Designing a minibinder for ribosomal protein bL21

The target is bL21, a protein of the large subunit of the bacterial ribosome. The site lies across several strands and their neighbouring loops, where hydrophobic side chains sit alongside polar groups and accessible backbone.

Target sequence: MYAIIESGGKQYKVQEGSAINVEKLDAEVGTTVEISKVLLVGNDGKVTVGTPVVEGSKVVAKILEHGKAKKVIAFRYKPKKHVRVKKGHRQPYTKIAIESISI

Starting binder, 91 residues: SQEEEDARFLRMLRRIARNLKRRLDRAEAEGASAAKVYRLRTQLTVLRAIIDDIVDNAGPGMFEKYMRVLRENAKSPTARAILQRVLRAMQ

Co-folded model of the target and the binder:
């Protein structure tokens, strides 16, 4: 069984027992969250597509950690002045473990 | 043959996914509305999940099975849009 969930404006394919990094969630490490924005559920070749969500379904996930991705250089090129403005950026994320997918 | 039909169907779905990816990239580059970007991204994500499901559960008659999946879910705007793209590609 797998699901497509939406969190933080992004979509993720998940299965029970998988762990993924999502856009940062405002929840403490070690707590659980319920994700009701389930866009699709697939189980043994049966696929249900939400309208826009699959009603009666939810994904329970545990917060494993919060972090920031590796530093990348973000810059704005100013052609008129021939100057590069460099700015380091690290995208905040939350790692979650999928505990259950229920229909 | 059924084998030829199934192989054509998978190739067609992959082609539709590539076309959706190009449309999504163009929409993002042109600064299209958030609603348009969301629709294209959702269609692409769902279609890729269906393609993965076909690959994982491949067996005879996958064309008929997944056409039925799309029709049974046609109340979903996302599934309906994918179905319409498939039907146009079959013409």
């Amino acid at each position: 069984m797998y699901a497509i969930i939406e969190s933080g404006g992004k979509q993720y394919k998940v299965q029970e027992g998988s762990a993924i990094n999502v856009e940062k969630l405002d929840a403490e490490v070690g707590t659980t969250v319920e994700i009701s924005k389930v866009l699709l559920v697939g189980n043994d070749g049966k696929v249900t597509v939400g309208t826009p969500v699959v009603e009666g379904s939810k994904v329970v996930a545990k917060i494993l950690e919060h972090g920031k991705a590796k530093k990348v250089i973000a810059f704005r090129y100013k052609p008129k002045k021939h100057v590069r403005v460099k700015k380091g950026h690290r995208q905040p994320y939350t790692k979650i473990a999928i505990e259950s997918i229920s229909i | 043959s059924q084998e030829e039909e199934d192989a054509r169907f998978l190739r067609m779905l992959r082609r539709i996914a590539r076309n959706l990816k190009r449309r999504l990239d163009r929409a993002e580059a042109e600064g299209a509305s958030a609603a348009k970007v969301y629709r294209l991204r959702t269609q692409l994500t769902v279609l890729r999940a269906i393609i993965d499901d076909i690959v994982d559960n491949a067996g005879p008659g996958m064309f008929e099975k997944y056409m039925r999946v799309l029709r049974e879910n046609a109340k979903s705007p996302t599934a309906r849009a994918i179905l319409q793209r498939v039907l146009r590609a079959m013409q």

All structures and effects on binding described here come from computer prediction, not from laboratory measurement.

At the start, the binder's helix 2 places Y38 in a hydrogen bond with target E6 and D52 in a salt bridge with target K13. Between them, binder R41, T45, V46 and A49 cover target Q11, I4 and L40. On helix 3, K65 and V69 rest against target G45 and V47, while N73 hydrogen-bonds to the backbone of target V47 and V49. Binder S76 and A79 both meet target V49. Each variant is built on the best design so far, and its changes are kept only if it takes that place.

1. Q: Is D53M+A79Y an upgrade over the starting design for binding? A: No, it is predicted to be a large downgrade. Binder D53 on helix 2 only grazes target Y2, G45 and V47, while A79 on helix 4 sits against target V49. The variant cannot be placed reliably on the target. Both replacements are bulkier, so crowding is plausible, but neither can be singled out.

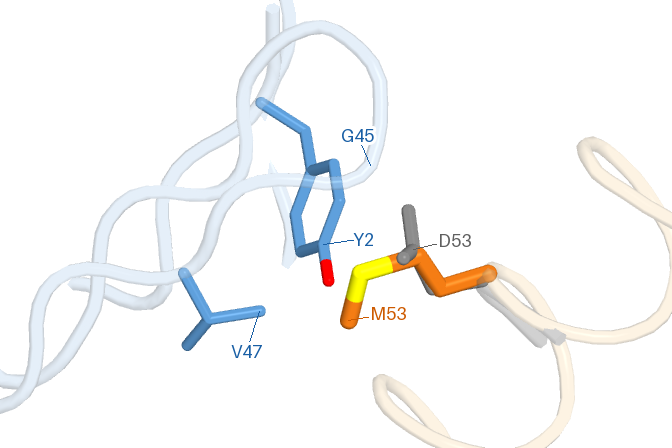
D53M beside target Y2, G45 and V47, with the old side chain gray, the new one orange and target residues blue. In every panel, a dashed line is a polar contact in that particular model; only those that persist from model to model count as bonds in the text.

2. Q: Does the D53E+S76D variant bind less or more avidly than the starting design? A: Far less avidly, by prediction. Binder S76, in a loop, touches target V49 and hydrogen-bonds to the backbone of target G50. Aspartate may bring an unwelcome charge there, while glutamate lengthens the acid at 53. With no dependable bound structure, either explanation is conjecture.

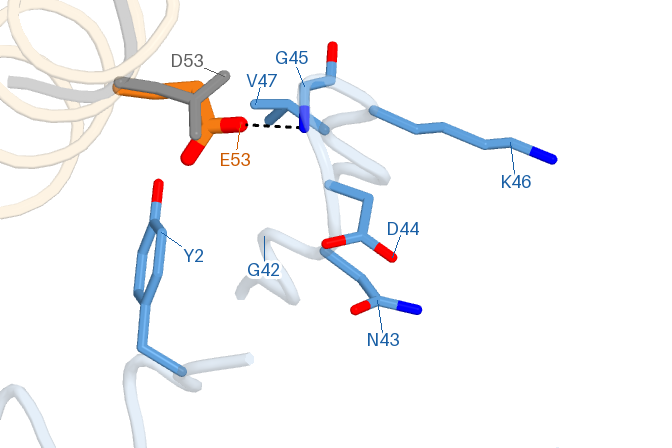
D53E with target Y2 and the stretch from G42 to V47.

3. Q: What does Y38Q+D52L+V69L do to affinity for the target? A: It sharply lowers predicted affinity. The original residues engage target E6, K13 and V47, respectively, and the variant's binding arrangement is uncertain. Leucine cannot form the salt bridge at 52, but losing the ring at 38 or adding bulk at 69 could matter more.

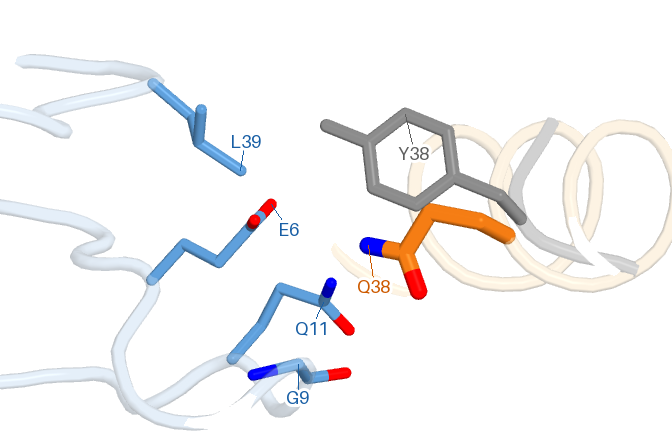
Y38Q laid onto the earlier design's pose, near target E6, G9, Q11 and L39.

4. Q: With R48E+I50L, does the binder become less sticky toward the target? A: No, it is predicted to be about equally sticky. Neither helix 2 position has a lasting target contact beforehand, and E48 still has none. L50 now reaches target V47, and binder D53 settles against target Y2, but the added contacts bring no clear net gain.

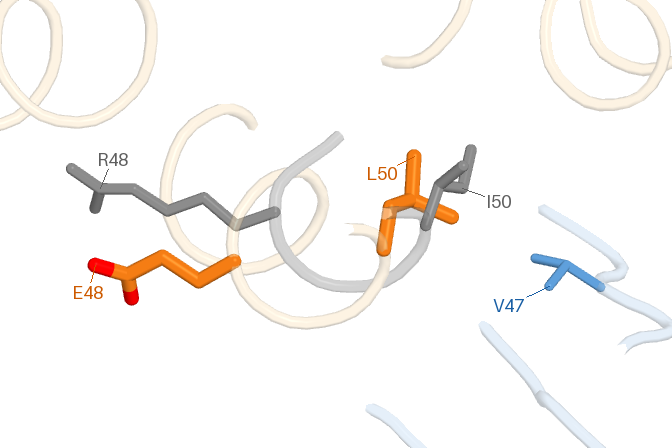
I50L and R48E, shown with target V47.

5. Q: Is F9K+N73S an upgrade over the best design so far? A: No, it is a predicted downgrade, with no trustworthy placement on the target. Serine may be too short to reproduce the hydrogen bonds from binder N73 to the backbone of target V47 and V49. F9 on helix 1 has no regular target contact, although replacing its ring with a charged chain could disturb the binder's fold.

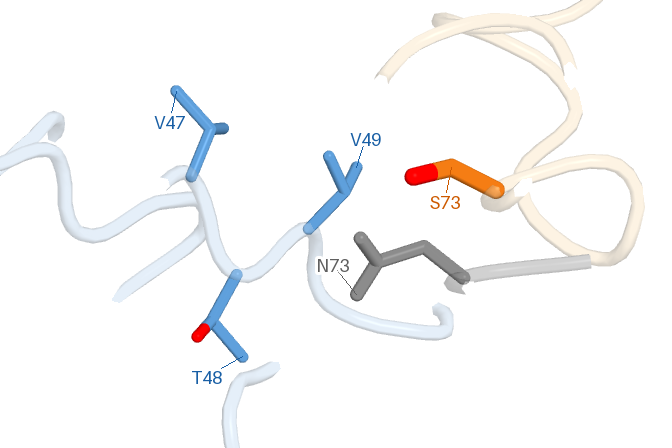
N73S beside target V47, T48 and V49.

6. Q: Does the R48E+R71F variant bind less or more avidly than the best design so far? A: Much less avidly, as modelled. Neither R48 on helix 2 nor R71 on helix 3 consistently touches the target, and the variant has no clear docking position, so contacts do not explain the loss. R48E is tolerated in variant 4, which casts suspicion on R71F or the pairing without settling the matter.

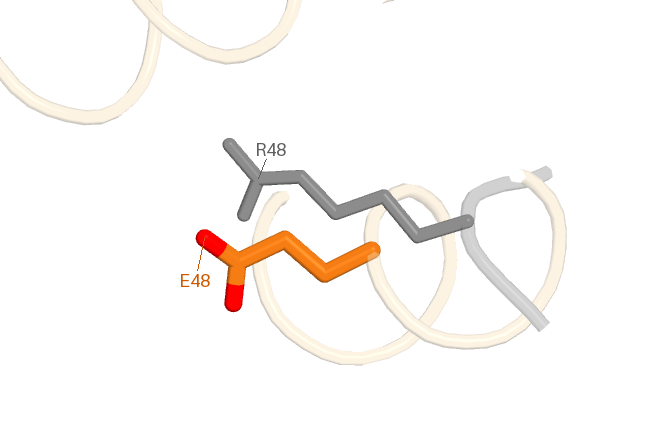
R48E, with no target residue near enough to draw.

7. Q: What does Y38K+K65Y+N73V do to affinity? A: It greatly lowers computed affinity, leaving no reliable complex. The replaced residues contact target E6, G45 and the V47 to V49 strand. Valine's side chain cannot make the hydrogen bonds of N73, which is one possible cause. Lysine at 38 might seem a good partner for acidic target E6, but it does not rescue this combination.

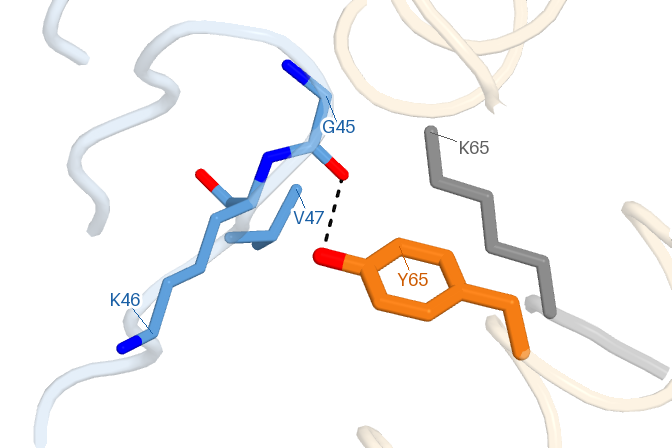
K65Y near target G45, K46 and V47.

8. Q: With R41V+A49E+V69A, does the binder become less sticky? A: Yes, it is expected to be far less sticky. Binder R41 lies against target Q11, A49 against I4 and V69 against V47. The new contacts are uncertain, but a charge beside hydrophobic I4 and shorter side chains at the other two positions could each weaken the fit.

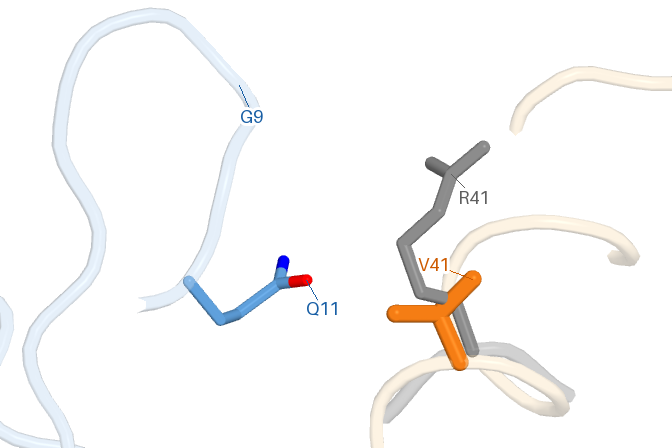
R41V laid onto the earlier design's pose, with target G9 and Q11.

9. Q: Is R41M+D53L+Y66F an upgrade for binding? A: No, the prediction is a sideways move. M41 retains arginine's contact with target Q11, L53 rests more fully on target G45 and V47, and F66 on helix 3 gives up a faint touch on G45. Elsewhere, hydrogen bonds to target Q11 and Y2 appear, while binder A49, K65 and A79 lose packing. The gains and losses may cancel.

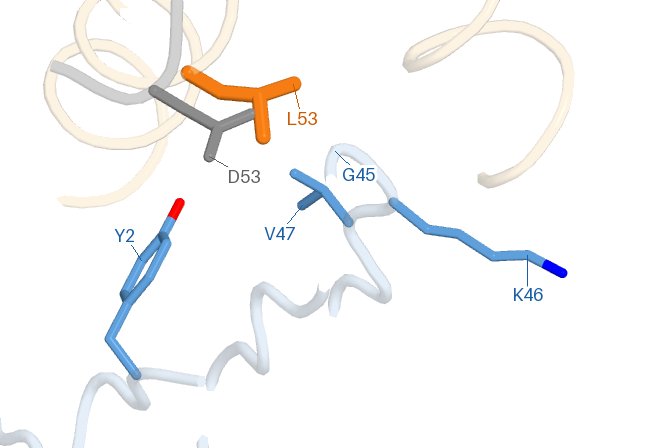
D53L among target Y2, G45, K46 and V47.

10. Q: Does the K36E+I54V+N57K variant bind less or more avidly than the best design so far? A: Far more avidly, by prediction, and all three changes carry forward. In a binder loop, N57 only brushes target G45, whereas the longer K57 lies against it and hydrogen-bonds to its backbone. Positions 36 and 54 on helix 2 have no persistent target contact before or after. Binder D53 gains a hydrogen bond to target Y2 and contact with V47, binder V46 shifts from target L40 to V49, and the links from T45 to target I4 and D52 to target K13 lapse. Lysine's reach is an appealing explanation, but the credit belongs to the set.

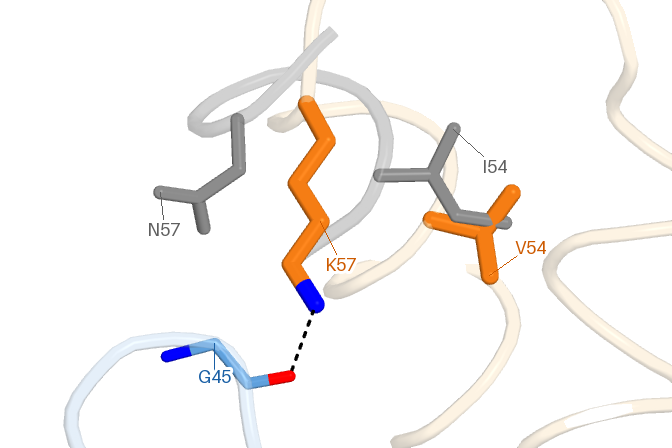
N57K and I54V, shown with target G45.

11. Q: What does R8L+R41M do to affinity? A: It raises predicted affinity, and both changes are kept. Position 8 on helix 1 remains outside the interface. M41 leans on target Q11 as arginine did, while binder T42 gains a hydrogen bond to Q11 and V46 regains target L40. Uncharged methionine may help helix 2 settle, although R41M brings no net gain with its partners in variant 9, and R8L may contribute.

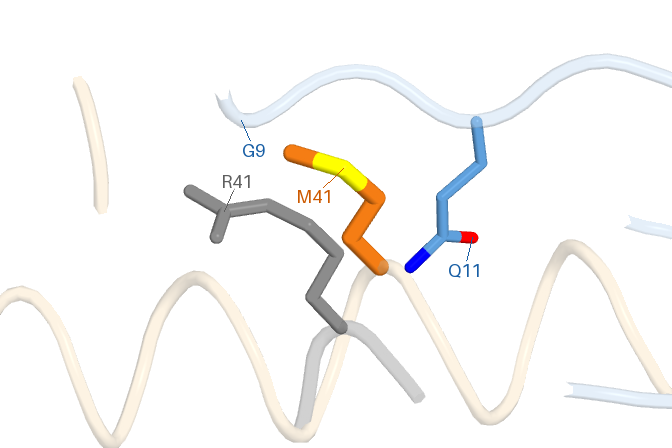
R41M beside target G9 and Q11.

12. Q: With K57H+S76V, does the binder become less sticky? A: Yes, much less sticky in the prediction, and its placement becomes doubtful. Before these loop changes, K57 rests on target G45 and S76 hydrogen-bonds to the backbone of target G50. Histidine has less reach and valine has no hydroxyl, so either attachment could suffer.

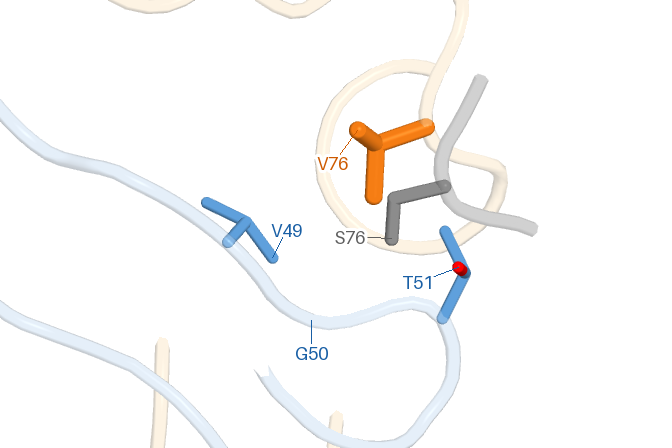
S76V beside target V49, G50 and T51.

13. Q: Is M41H+V69G an upgrade over the best design so far? A: No, it is a steep predicted downgrade, with no convincing bound structure. Histidine replaces a flexible chain against target Q11 with a polar ring. Glycine removes the side chain that meets target V47 and tends to destabilize helices, so helix 3 may also loosen.

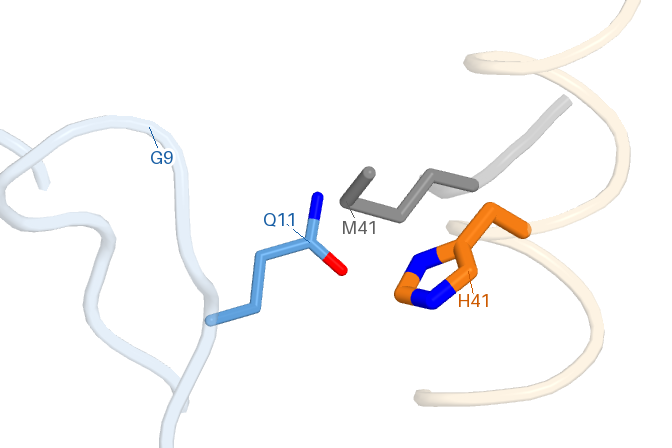
M41H near target G9 and Q11.

14. Q: Does the T42L+D53M variant bind less or more avidly than the best design so far? A: Far less avidly, as computed. Binder T42 and D53 hydrogen-bond to target Q11 and Y2, and hydrophobic replacements are poorly suited to either role. Losing those bonds is a reasonable guess at the cause, though the variant's own contacts cannot be read with confidence.

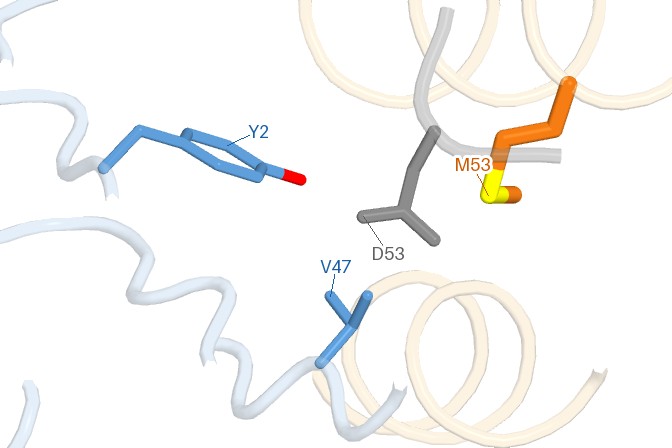
D53M laid onto the earlier design's pose, with target Y2 and V47.

15. Q: What does E28K+V46I do to affinity? A: It raises modelled affinity, and both changes carry forward. Binder V46 touches target L40 and V49; isoleucine keeps both and also reaches L39. Its extra carbon probably fills this hydrophobic patch more completely. Position 28 on helix 1 makes no sustained target contact in either form, but its charge reversal could help indirectly.

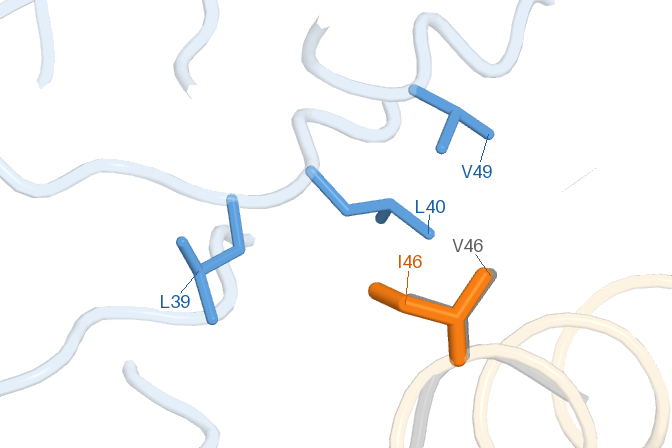
V46I with target L39, L40 and V49.

16. Q: With I46M+D53S, does the binder become less sticky? A: Yes, it is predicted to be far less sticky, with no well-defined docking. Flexible methionine may fit target L39, L40 and V49 less snugly than branched isoleucine. Serine may also fall short of target Y2 and V47, which D53 reaches.

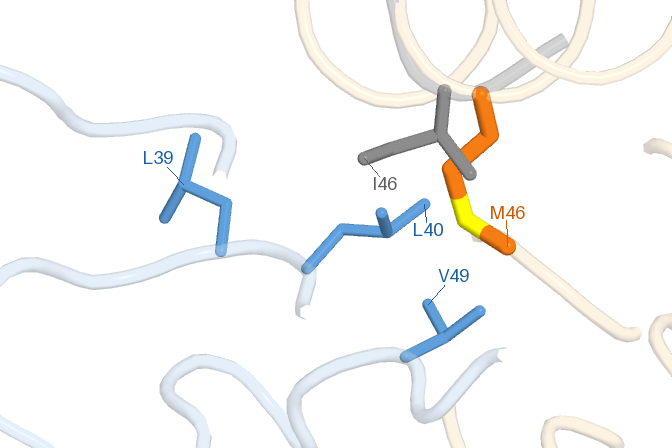
I46M laid onto the earlier design's pose, near target L39, L40 and V49.

17. Q: Is D52G+K57R an upgrade for binding? A: No, it is predicted to be a sideways move, and is not kept. G52 loses the salt bridge to target K13, which is present again in the best design so far. R57 preserves lysine's contact with target G45 and adds a hydrogen bond to its backbone. Either the effects offset each other or neither matters much.

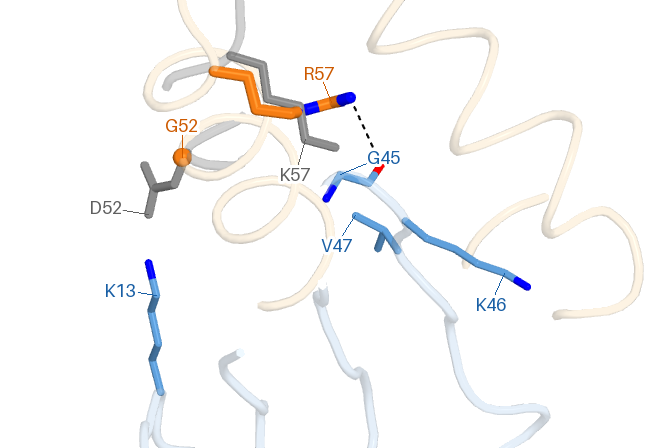
K57R and D52G with target K13, G45, K46 and V47.

The overall best is variant 15, which carries R8L+E28K+K36E+R41M+V46I+I54V+N57K. It is predicted to bind far better than the starting design, with a confidently modelled interface.

Final sequence: SQEEEDALFLRMLRRIARNLKRRLDRAKAEGASAAEVYRLMTQLTILRAIIDDVVDKAGPGMFEKYMRVLRENAKSPTARAILQRVLRAMQ

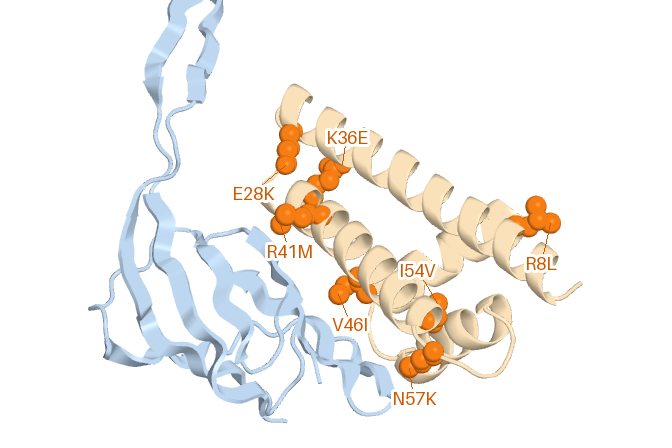
The whole final complex, with the target pale blue, the binder pale orange and side chains that differ from the start as orange spheres.

For this target, the predictions favor a closely fitted hydrophobic centre surrounded by hydrogen bonds. In the centre, they favor branched isoleucine at binder position 46 against target L39, L40 and V49, small alanine at 49 against target I4, and valine at 69 against target V47.

Around it, the favored design pairs binder Y38 with target E6, the hydroxyls of T42 and T45 and the flexible chain of M41 with target Q11, and the short acid D53 with target Y2. Binder N73 and S76 supply polar groups for the backbone of target V47, V49 and G50. A long, positively charged side chain at 57 appears to suit target G45, while the salt bridge from D52 to target K13 looks less essential.

The predictions argue against combinations that resize V69, put charge at 49 or bulk at 79, or replace Y38, T42, N73 or S76. Variants with methionine, glutamate or serine at 53 also fare badly, although leucine is tolerated in one early combination. Since every variant joins several changes, these preferences are inferences about individual positions, and even residues outside the interface should be changed with care.